Nanobody substitutions against a DUF393 protein

The target is the DUF393 domain-containing protein from Bergeyella zoohelcum.

Target sequence: MSKNIFILYDEKCRFCTRFAHWATEKNSSLAIVPIRSKEAKQLLKKRGVHFIDLQTVYFIKEEKVNTRSLAIFNIAYHLPFPYRLLSVFKFLPRSFTDYCYKIFAKYRTKF

Starting nanobody, numbered sequentially along the chain: QVQLVESGGGLVQPGRSLRLSCAASGYTLRGQYSAWYRQAPGKQRELVASIIGYDDTIYADSVKGRFTISRDNGKNTVYLQMNSLKPEDTAVYYCNVNYEYYWGQGTQVTVSS

The two are predicted to dock like this:
Amino acid sequence: MSKNIFILYDEKCRFCTRFAHWATEKNSSLAIVPIRSKEAKQLLKKRGVHFIDLQTVYFIKEEKVNTRSLAIFNIAYHLPFPYRLLSVFKFLPRSFTDYCYKIFAKYRTKF
Amino acid sequence: QVQLVESGGGLVQPGRSLRLSCAASGYTLRGQYSAWYRQAPGKQRELVASIIGYDDTIYADSVKGRFTISRDNGKNTVYLQMNSLKPEDTAVYYCNVNYEYYWGQGTQVTVSS
Repeated sequence: MSKNIFILYDEKCRFCTRFAHWATEKNSSLAIVPIRSKEAKQLLKKRGVHFIDLQTVYFIKEEKVNTRSLAIFNIAYHLPFPYRLLSVFKFLPRSFTDYCYKIFAKYRTKF
Repeated sequence: QVQLVESGGGLVQPGRSLRLSCAASGYTLRGQYSAWYRQAPGKQRELVASIIGYDDTIYADSVKGRFTISRDNGKNTVYLQMNSLKPEDTAVYYCNVNYEYYWGQGTQVTVSS
């Protein structure tokens, strides 16, 4: 039986909240978790993550925790076609994709 | 439209057990946050137990070891097994899903001699 997959998101960000709800609507096996919840802390602590960055999205599958751009690409991998195609960008240099992610995250309130 | 129907409450003697059920419609519980809260007369509502994912649970300190939250994905139902009930467990128990968005009507649990 497949383990659940978690998306930890910033519940105080309207765009982030809409994104998380949209993702779970497209694939109900993606469980969404507010980043400030006790559940988020417990999930991250169980996987060795003790510092929680409230400014990033987390993707958790089994024992792996991904952040920033890699989290987005892994979320996309679990979405139906054509959104799944975005996941191929995970093969680009992480420093580049995280830079792009940080720019987007800085201006996300405009969306 | 999300509907939550609680059942299983009642009057029981201390030391006995009850099992609460919350059947959901219009919302798939599989993997998502589900919780039981309770509110005693004159007190604030408090978290009793929560479950998310496959087996990630949290319990209030006052109920650890006595209560067990579980979910049957096939029946789309979340349960609270309450063992070794005490008079201080007397309250209205509420089913909650999607964190603070959807609430049931509540079921009364009374533990009295």

All structures and binding outcomes here come from computation, and none has been measured.

Step 1. What verdict would you give Q32→K, in CDR1, for predicted binding to the target? Result: Unfavourable; predicted binding goes down. In the parent (the best design so far, here the starting nanobody), Q32 hydrogen-bonds to the target's T24 and L30 backbone and rests against its A31. The lysine variant cannot be placed reliably on the target. Glutamine's amide both donates and accepts hydrogen bonds, which may suit this spot better than a charged group that only donates. The parent stays.

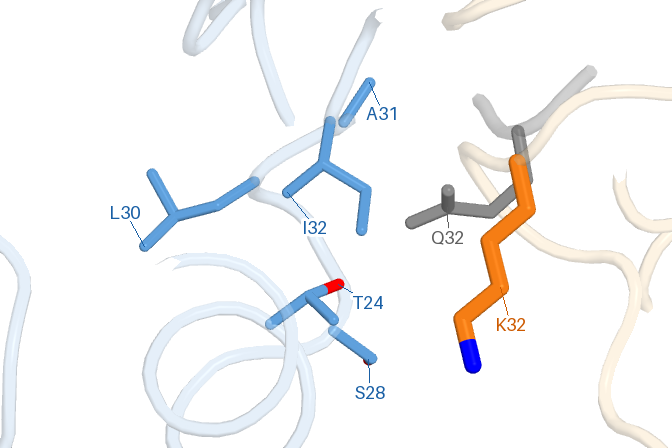
Q32→K near target T24, L30 and A31, with the old side chain gray, the new one orange and the target's residues blue. Each close-up shows one of several predicted models, with close polar atoms joined by dashes; the discussion ignores those that don't recur across predictions.

Step 2. If we introduced I52→Y in CDR2, should we expect the binder to improve? Result: No, expect a decline. I52 lies against target F6 and V33, hydrophobic strand residues, and against E39 on a helix. With tyrosine, the model finds no convincing bound arrangement. The site probably fits isoleucine's compact shape closely, and a long, flat ring is a poor copy of it. I52 is retained.

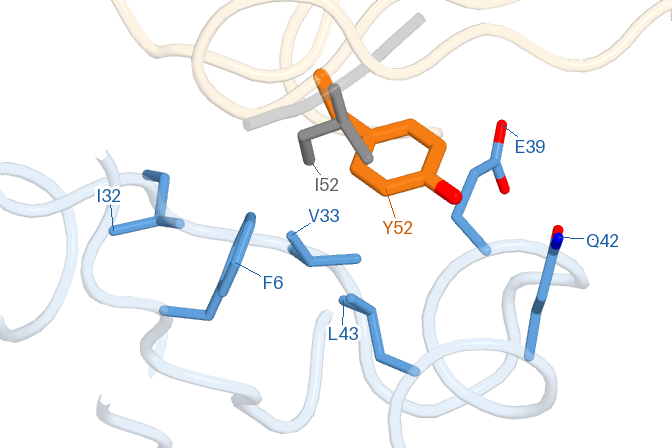
I52→Y with target F6, V33 and E39.

Step 3. Is predicted binding impaired by S50→K in CDR2? Result: Yes, impaired. The parent's S50 hydrogen-bonds to target E39, whereas the lysine variant has no dependable docking position. A positive charge beside glutamate looks attractive, but lysine reaches much farther than serine and probably cannot fit where the short hydroxyl does. The substitution is dropped.

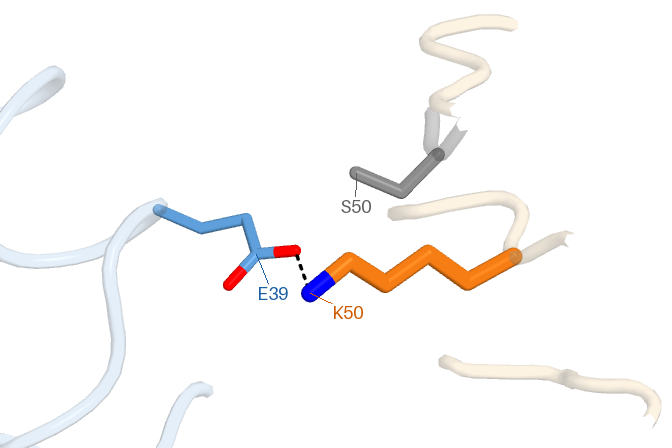
S50→K beside target E39.

Step 4. True or false: R30→Q, in CDR1, strengthens predicted binding to the target. Result: False; it is essentially unchanged. R30 only grazes target loop residues N4 and S28, and glutamine similarly grazes S2 and S28. The binder's G31 also loses its backbone hydrogen bond to target N4, at no evident net cost. Position 30 seems too peripheral for its charge to matter much. The parent keeps R30.

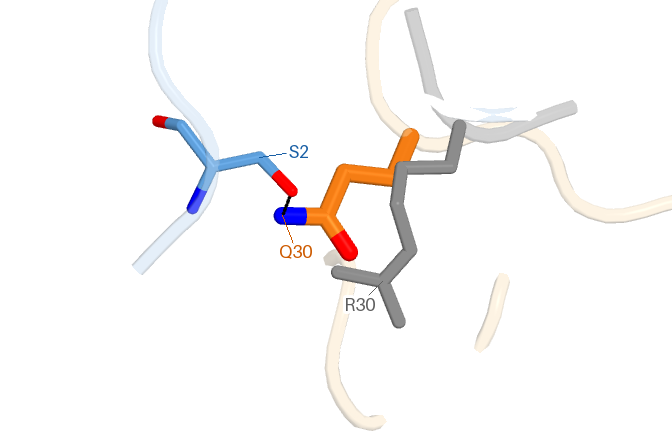
R30→Q near target S2.

Step 5. What does I52→W do to predicted affinity for the target? Result: Lowers it. Isoleucine's contacts with target F6, V33 and E39 give way to a complex that cannot be modelled with confidence. Tryptophan offers more hydrophobic surface, but that helps only if the site can accommodate it. As with tyrosine, a mismatch in shape is the likely problem, and I52 stays.

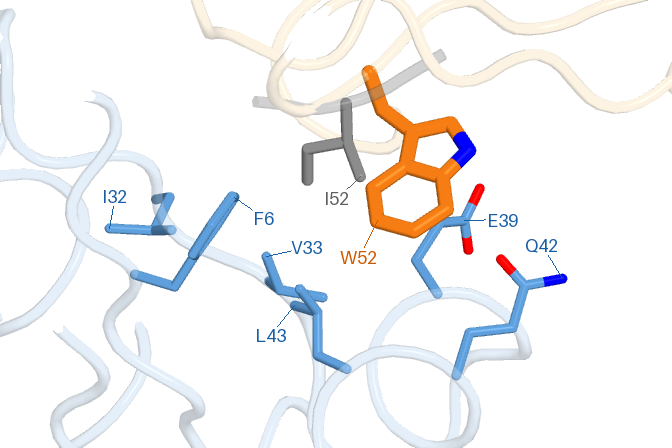
I52→W with target F6, V33 and E39.

Step 6. How would you judge Y33→I, in CDR1, for predicted binding? Result: Unfavourable; binding is expected to go down. The binder's Y33 leans against target E39, and with isoleucine the placement of the nanobody becomes uncertain. A broad ring with a polar tip may cover this glutamate better than a shorter, wholly nonpolar side chain can. Y33 is kept.

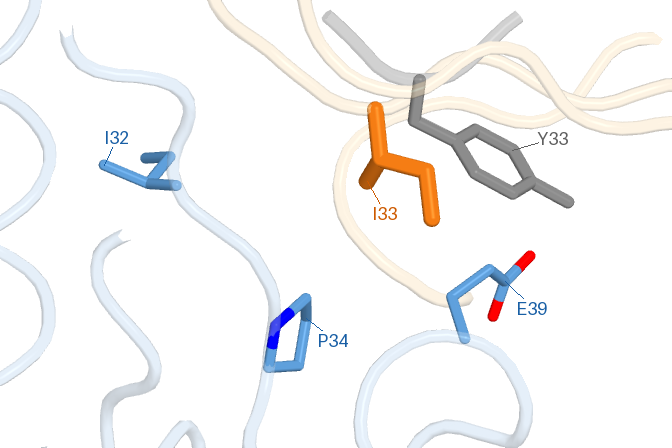
Y33→I near target I32, P34 and E39.

Step 7. If we introduced Y54→L in CDR2, should we expect better binding? Result: Yes, improvement expected. Tyrosine makes only glancing contact with K3 and N4 in the target's N-terminal loop. Leucine settles against S2, K3 and N4, and its backbone hydrogen-bonds to N4, while the binder's G31 gives up its own bond to that residue. The smaller side chain probably lets the two loops approach more closely. This design becomes the parent.

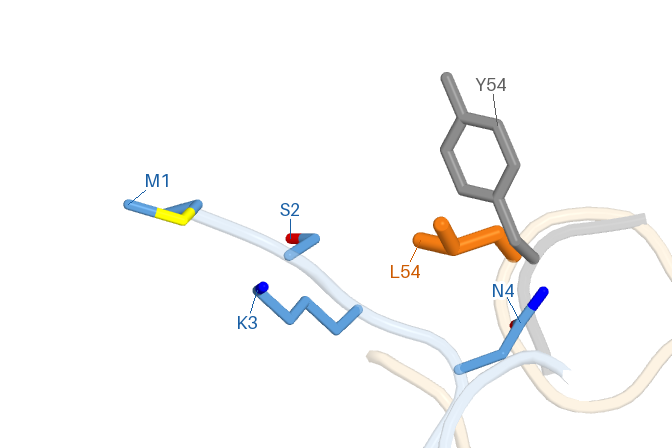
Y54→L alongside target S2, K3 and N4.

Step 8. Is predicted binding impaired by L54→W? Result: Yes, impaired. Tryptophan preserves the backbone hydrogen bond to target N4 and the contact with S2, but loses leucine's close fit against K3 and N4. Both aromatic residues at this position fare worse than leucine, which suggests that side-chain fit matters beyond the hydrogen bond. L54 is carried forward.

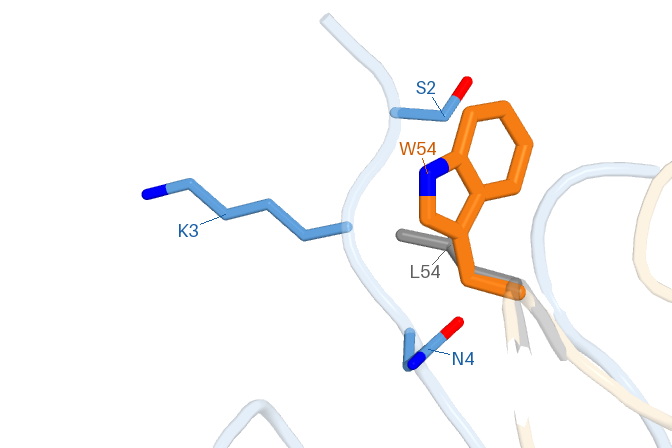
L54→W alongside target S2, K3 and N4.

Step 9. True or false: D56→Y, in CDR2, strengthens predicted binding. Result: False; it gets much weaker. D56 sits against L43 on a target helix and forms a salt bridge with K46. The tyrosine variant yields no trustworthy complex. It both removes the charge and adds a bulky ring, so this step alone cannot separate the two, though crowding against the helix is plausible. D56 remains.

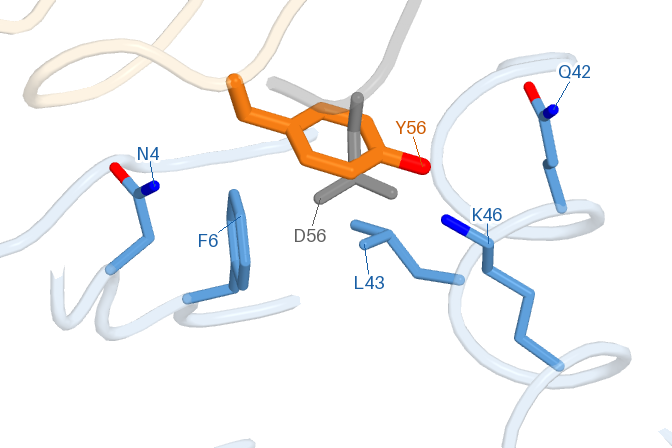
D56→Y near target L43 and K46.

Step 10. What does I52→L do to predicted affinity? Result: Lowers it sharply. In the current parent, I52 nestles among target F6, A31, V33 and E39, but with leucine the model cannot settle on a binding mode. The two side chains have the same atoms and differ in where they branch, so bulk alone cannot explain the losses at this position. Isoleucine's branch next to the backbone seems to matter, and I52 stays.

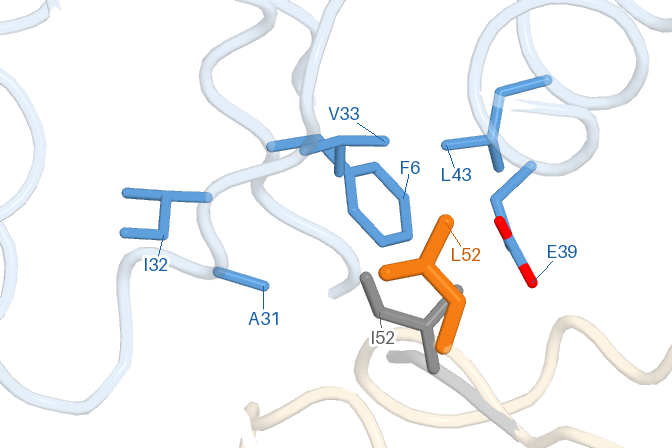
I52→L, with the variant laid onto the earlier design's pose, among target F6, A31, V33 and E39.

Step 11. What verdict would you give G31→P, in CDR1, for predicted binding? Result: Strongly favourable; predicted binding goes up by a large margin. Glycine scarcely reaches target A31, while the proline ring rests against both S29 and A31. Proline also restricts the backbone and may hold CDR1 in a useful shape. The gain comes despite the binder losing a hydrogen bond from Q32 to the target's S28 backbone, and the contact between Y101 and target H21. The proline design, which also carries L54, is the new parent.

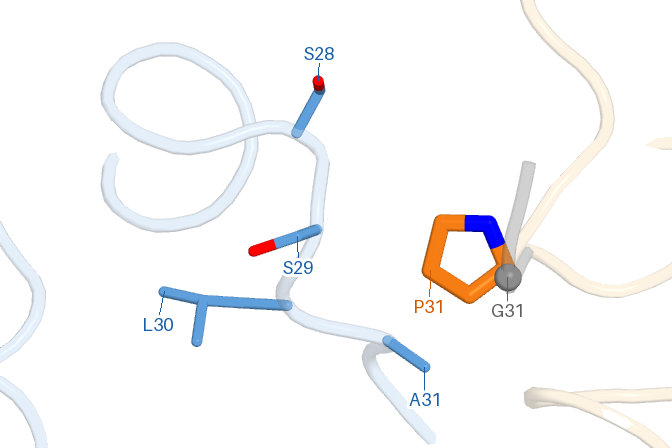
G31→P beside target S29 and A31.

Step 12. If we introduced S50→N, should we expect the binder to improve? Result: No, expect a decline. Asparagine still hydrogen-bonds to target E39, as serine does, and it also presses against that residue. The contacts alone therefore do not explain the loss, although the larger amide may force a less comfortable geometry. The parent keeps S50.

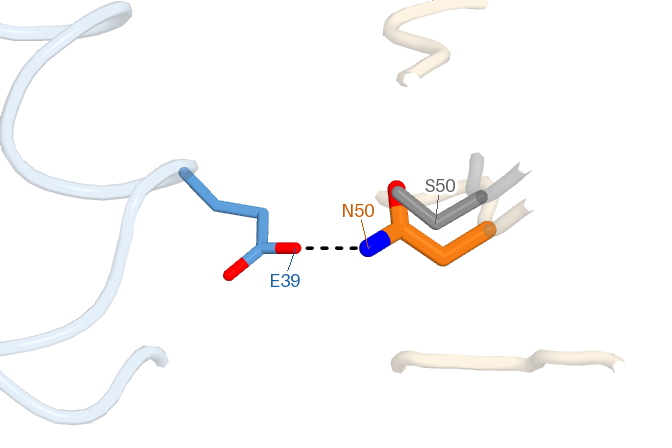
S50→N beside target E39.

Step 13. Is predicted binding impaired by P31→S? Result: Yes, impaired. Proline's snug contact with target S29 and A31 is replaced by light brushes with S28, S29 and A31. The binder's R30 gains a hydrogen bond to target S29, but this does not make up the difference. Like glycine, serine lacks the ring, which supports the idea that proline's packing, its rigidity or both are useful here. P31 is retained.

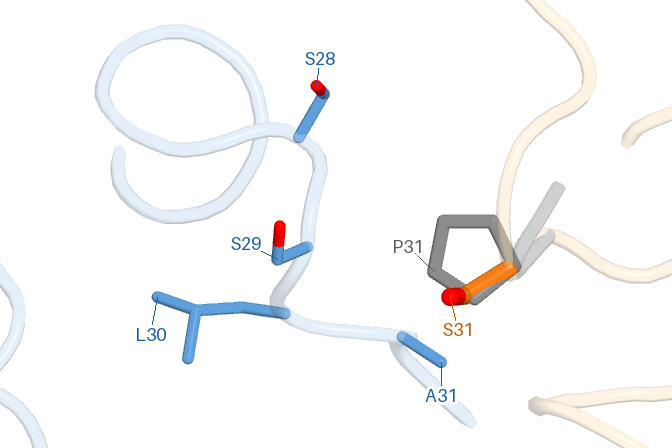
P31→S beside target S28, S29 and A31.

Step 14. True or false: I58→L, in CDR2, strengthens predicted binding. Result: False; it is essentially unchanged. Both side chains lie along K38, E39 and Q42 on the target helix. The same exchange is very costly at position 52, so this surface, made of long, flexible polar side chains, appears more forgiving about branching. With nothing gained, I58 stays.

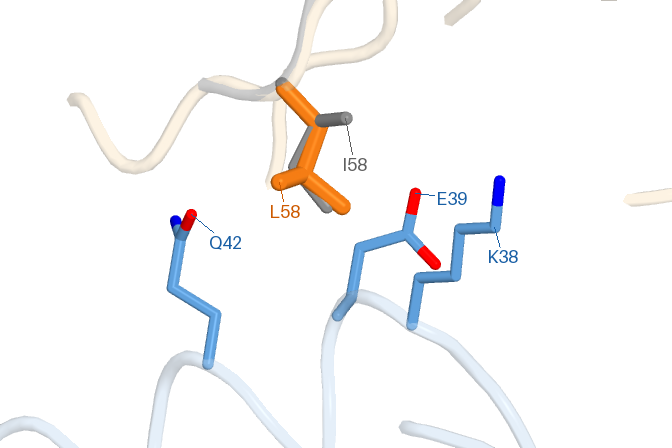
I58→L against target K38, E39 and Q42.

Step 15. What does S50→A do to predicted affinity? Result: Lowers it greatly. Removing the hydroxyl removes the hydrogen bond to target E39, which alanine only skims. The binder's I52 also loses contact with E39, and a new contact between Y99 and target V33 does not compensate. Alongside the asparagine result, this suggests that position 50 needs both a small size and a hydrogen-bond donor. The substitution is not kept.

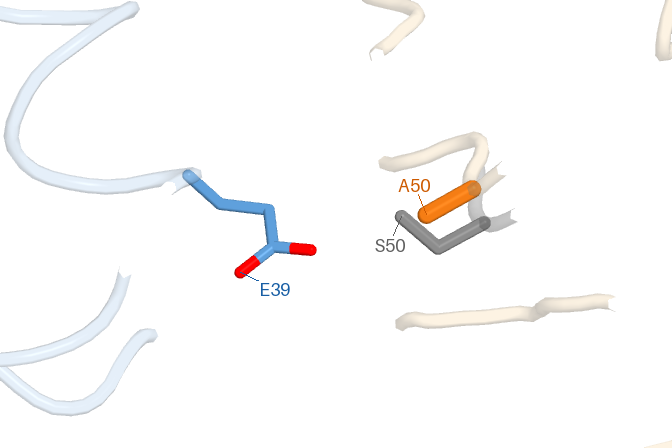
S50→A beside target E39.

Step 16. How would you rate Y99→V, in CDR3, for predicted binding? Result: Very unfavourable; binding is expected to fall steeply. In this parent, Y99 hydrogen-bonds to the target's I32 backbone and lies against P34. Valine keeps only the P34 contact. Elsewhere, binder Q32, N98 and Y101 gain contacts with target A31, I32 and H21, respectively. CDR2, however, loses the contacts of I52 with target E39 and D56 with target L43, along with the backbone hydrogen bond from T57 to target Q42. Tyrosine may thus help set the angle of the whole nanobody, and it stays.

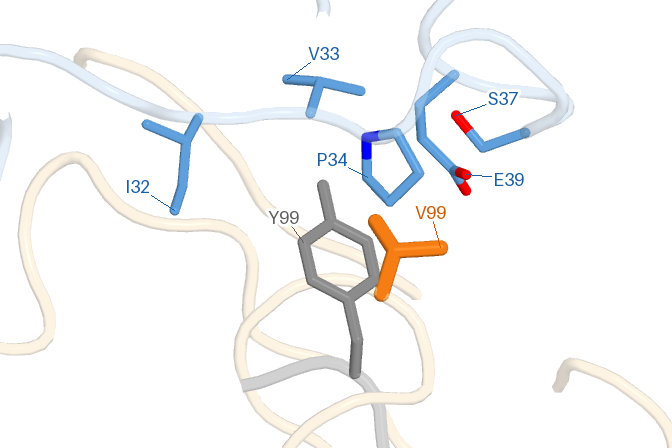
Y99→V near target I32, V33 and P34.

Step 17. If we introduced S50→R, should we expect tighter binding? Result: No, expect a large decline. Serine's hydrogen bond to target E39 gives way to a variant with no credible bound position. Arginine often pairs well with glutamate, but, like lysine, it is probably too long for this site. S50 is kept.

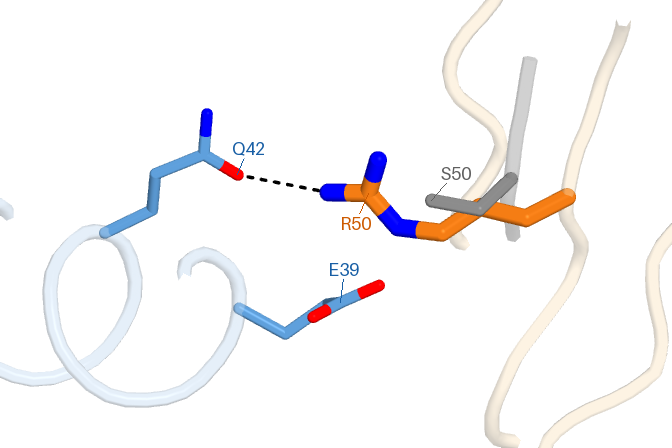
S50→R near target E39 and Q42.

Step 18. Is predicted binding impaired by R30→L? Result: No, it is preserved. Arginine and leucine each make only marginal contact with target S28. The hydrogen bond from binder Q32 to target T24 disappears without an evident penalty. Charged, polar and hydrophobic residues all perform similarly at position 30, as expected at the rim of an interface. The parent is unchanged.

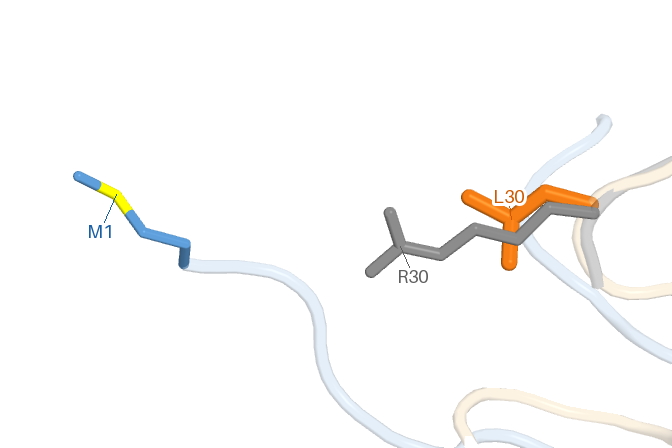
R30→L near target M1.

Step 19. True or false: D56→Q strengthens predicted binding. Result: False; it is essentially unchanged. Glutamine keeps the contact with target L43 but gives up the salt bridge to K46. Meanwhile, binder D55 gains a hydrogen bond to target N4, and binder Q32 loses its bond to target T24. The salt bridge appears dispensable or replaceable, so tyrosine's large penalty in step 9 more likely reflects its ring than the missing charge. D56 is retained.

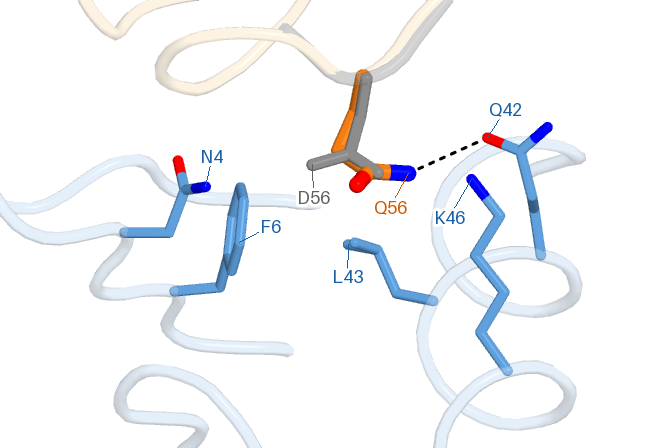
D56→Q near target N4, L43 and K46.

The best design overall is the one from step 11, carrying Y54→L and G31→P. It is predicted to bind far better than the starting nanobody, though its modelled interface is only moderately confident.

Final sequence: QVQLVESGGGLVQPGRSLRLSCAASGYTLRPQYSAWYRQAPGKQRELVASIIGLDDTIYADSVKGRFTISRDNGKNTVYLQMNSLKPEDTAVYYCNVNYEYYWGQGTQVTVSS

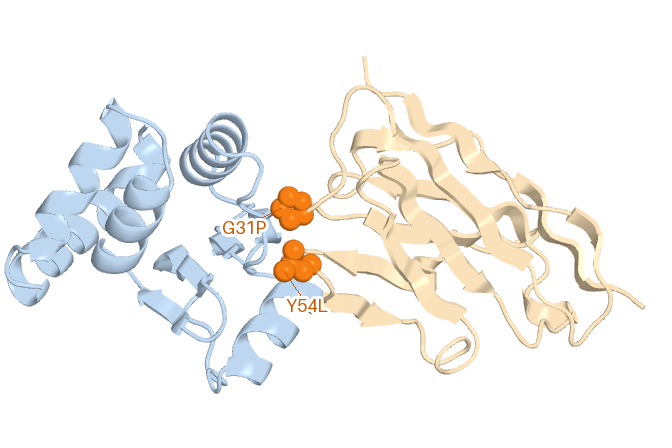
The whole final complex, with the target pale blue, the binder pale orange and the side chains that differ from the start shown as orange spheres.

For this target, the predictions favour a closely fitted centre around its F6, V33 and E39. On the binder, that means isoleucine at 52, the small hydroxyl of serine at 50 and tyrosine at 33. They also favour Q32 and Y99, which in the final model both hydrogen-bond to the target's I32 backbone. Beside these, proline at 31 suits target S29 and A31, and leucine at 54 suits the target's N-terminal loop.

There is more freedom elsewhere. Along the target helix, binder position 56 accepts aspartate or glutamine and position 58 accepts isoleucine or leucine, while position 30 tolerates quite different side chains.

The predictions argue against aromatic rings at 52, 54 and 56, against even leucine at 52, and against lysine at 32. They disfavour trading the tyrosines at 33 and 99 for smaller branched residues, or P31 for glycine or serine. At 50, they favour keeping the hydroxyl and avoiding anything larger, even a positive side chain that seems a natural partner for the target's E39.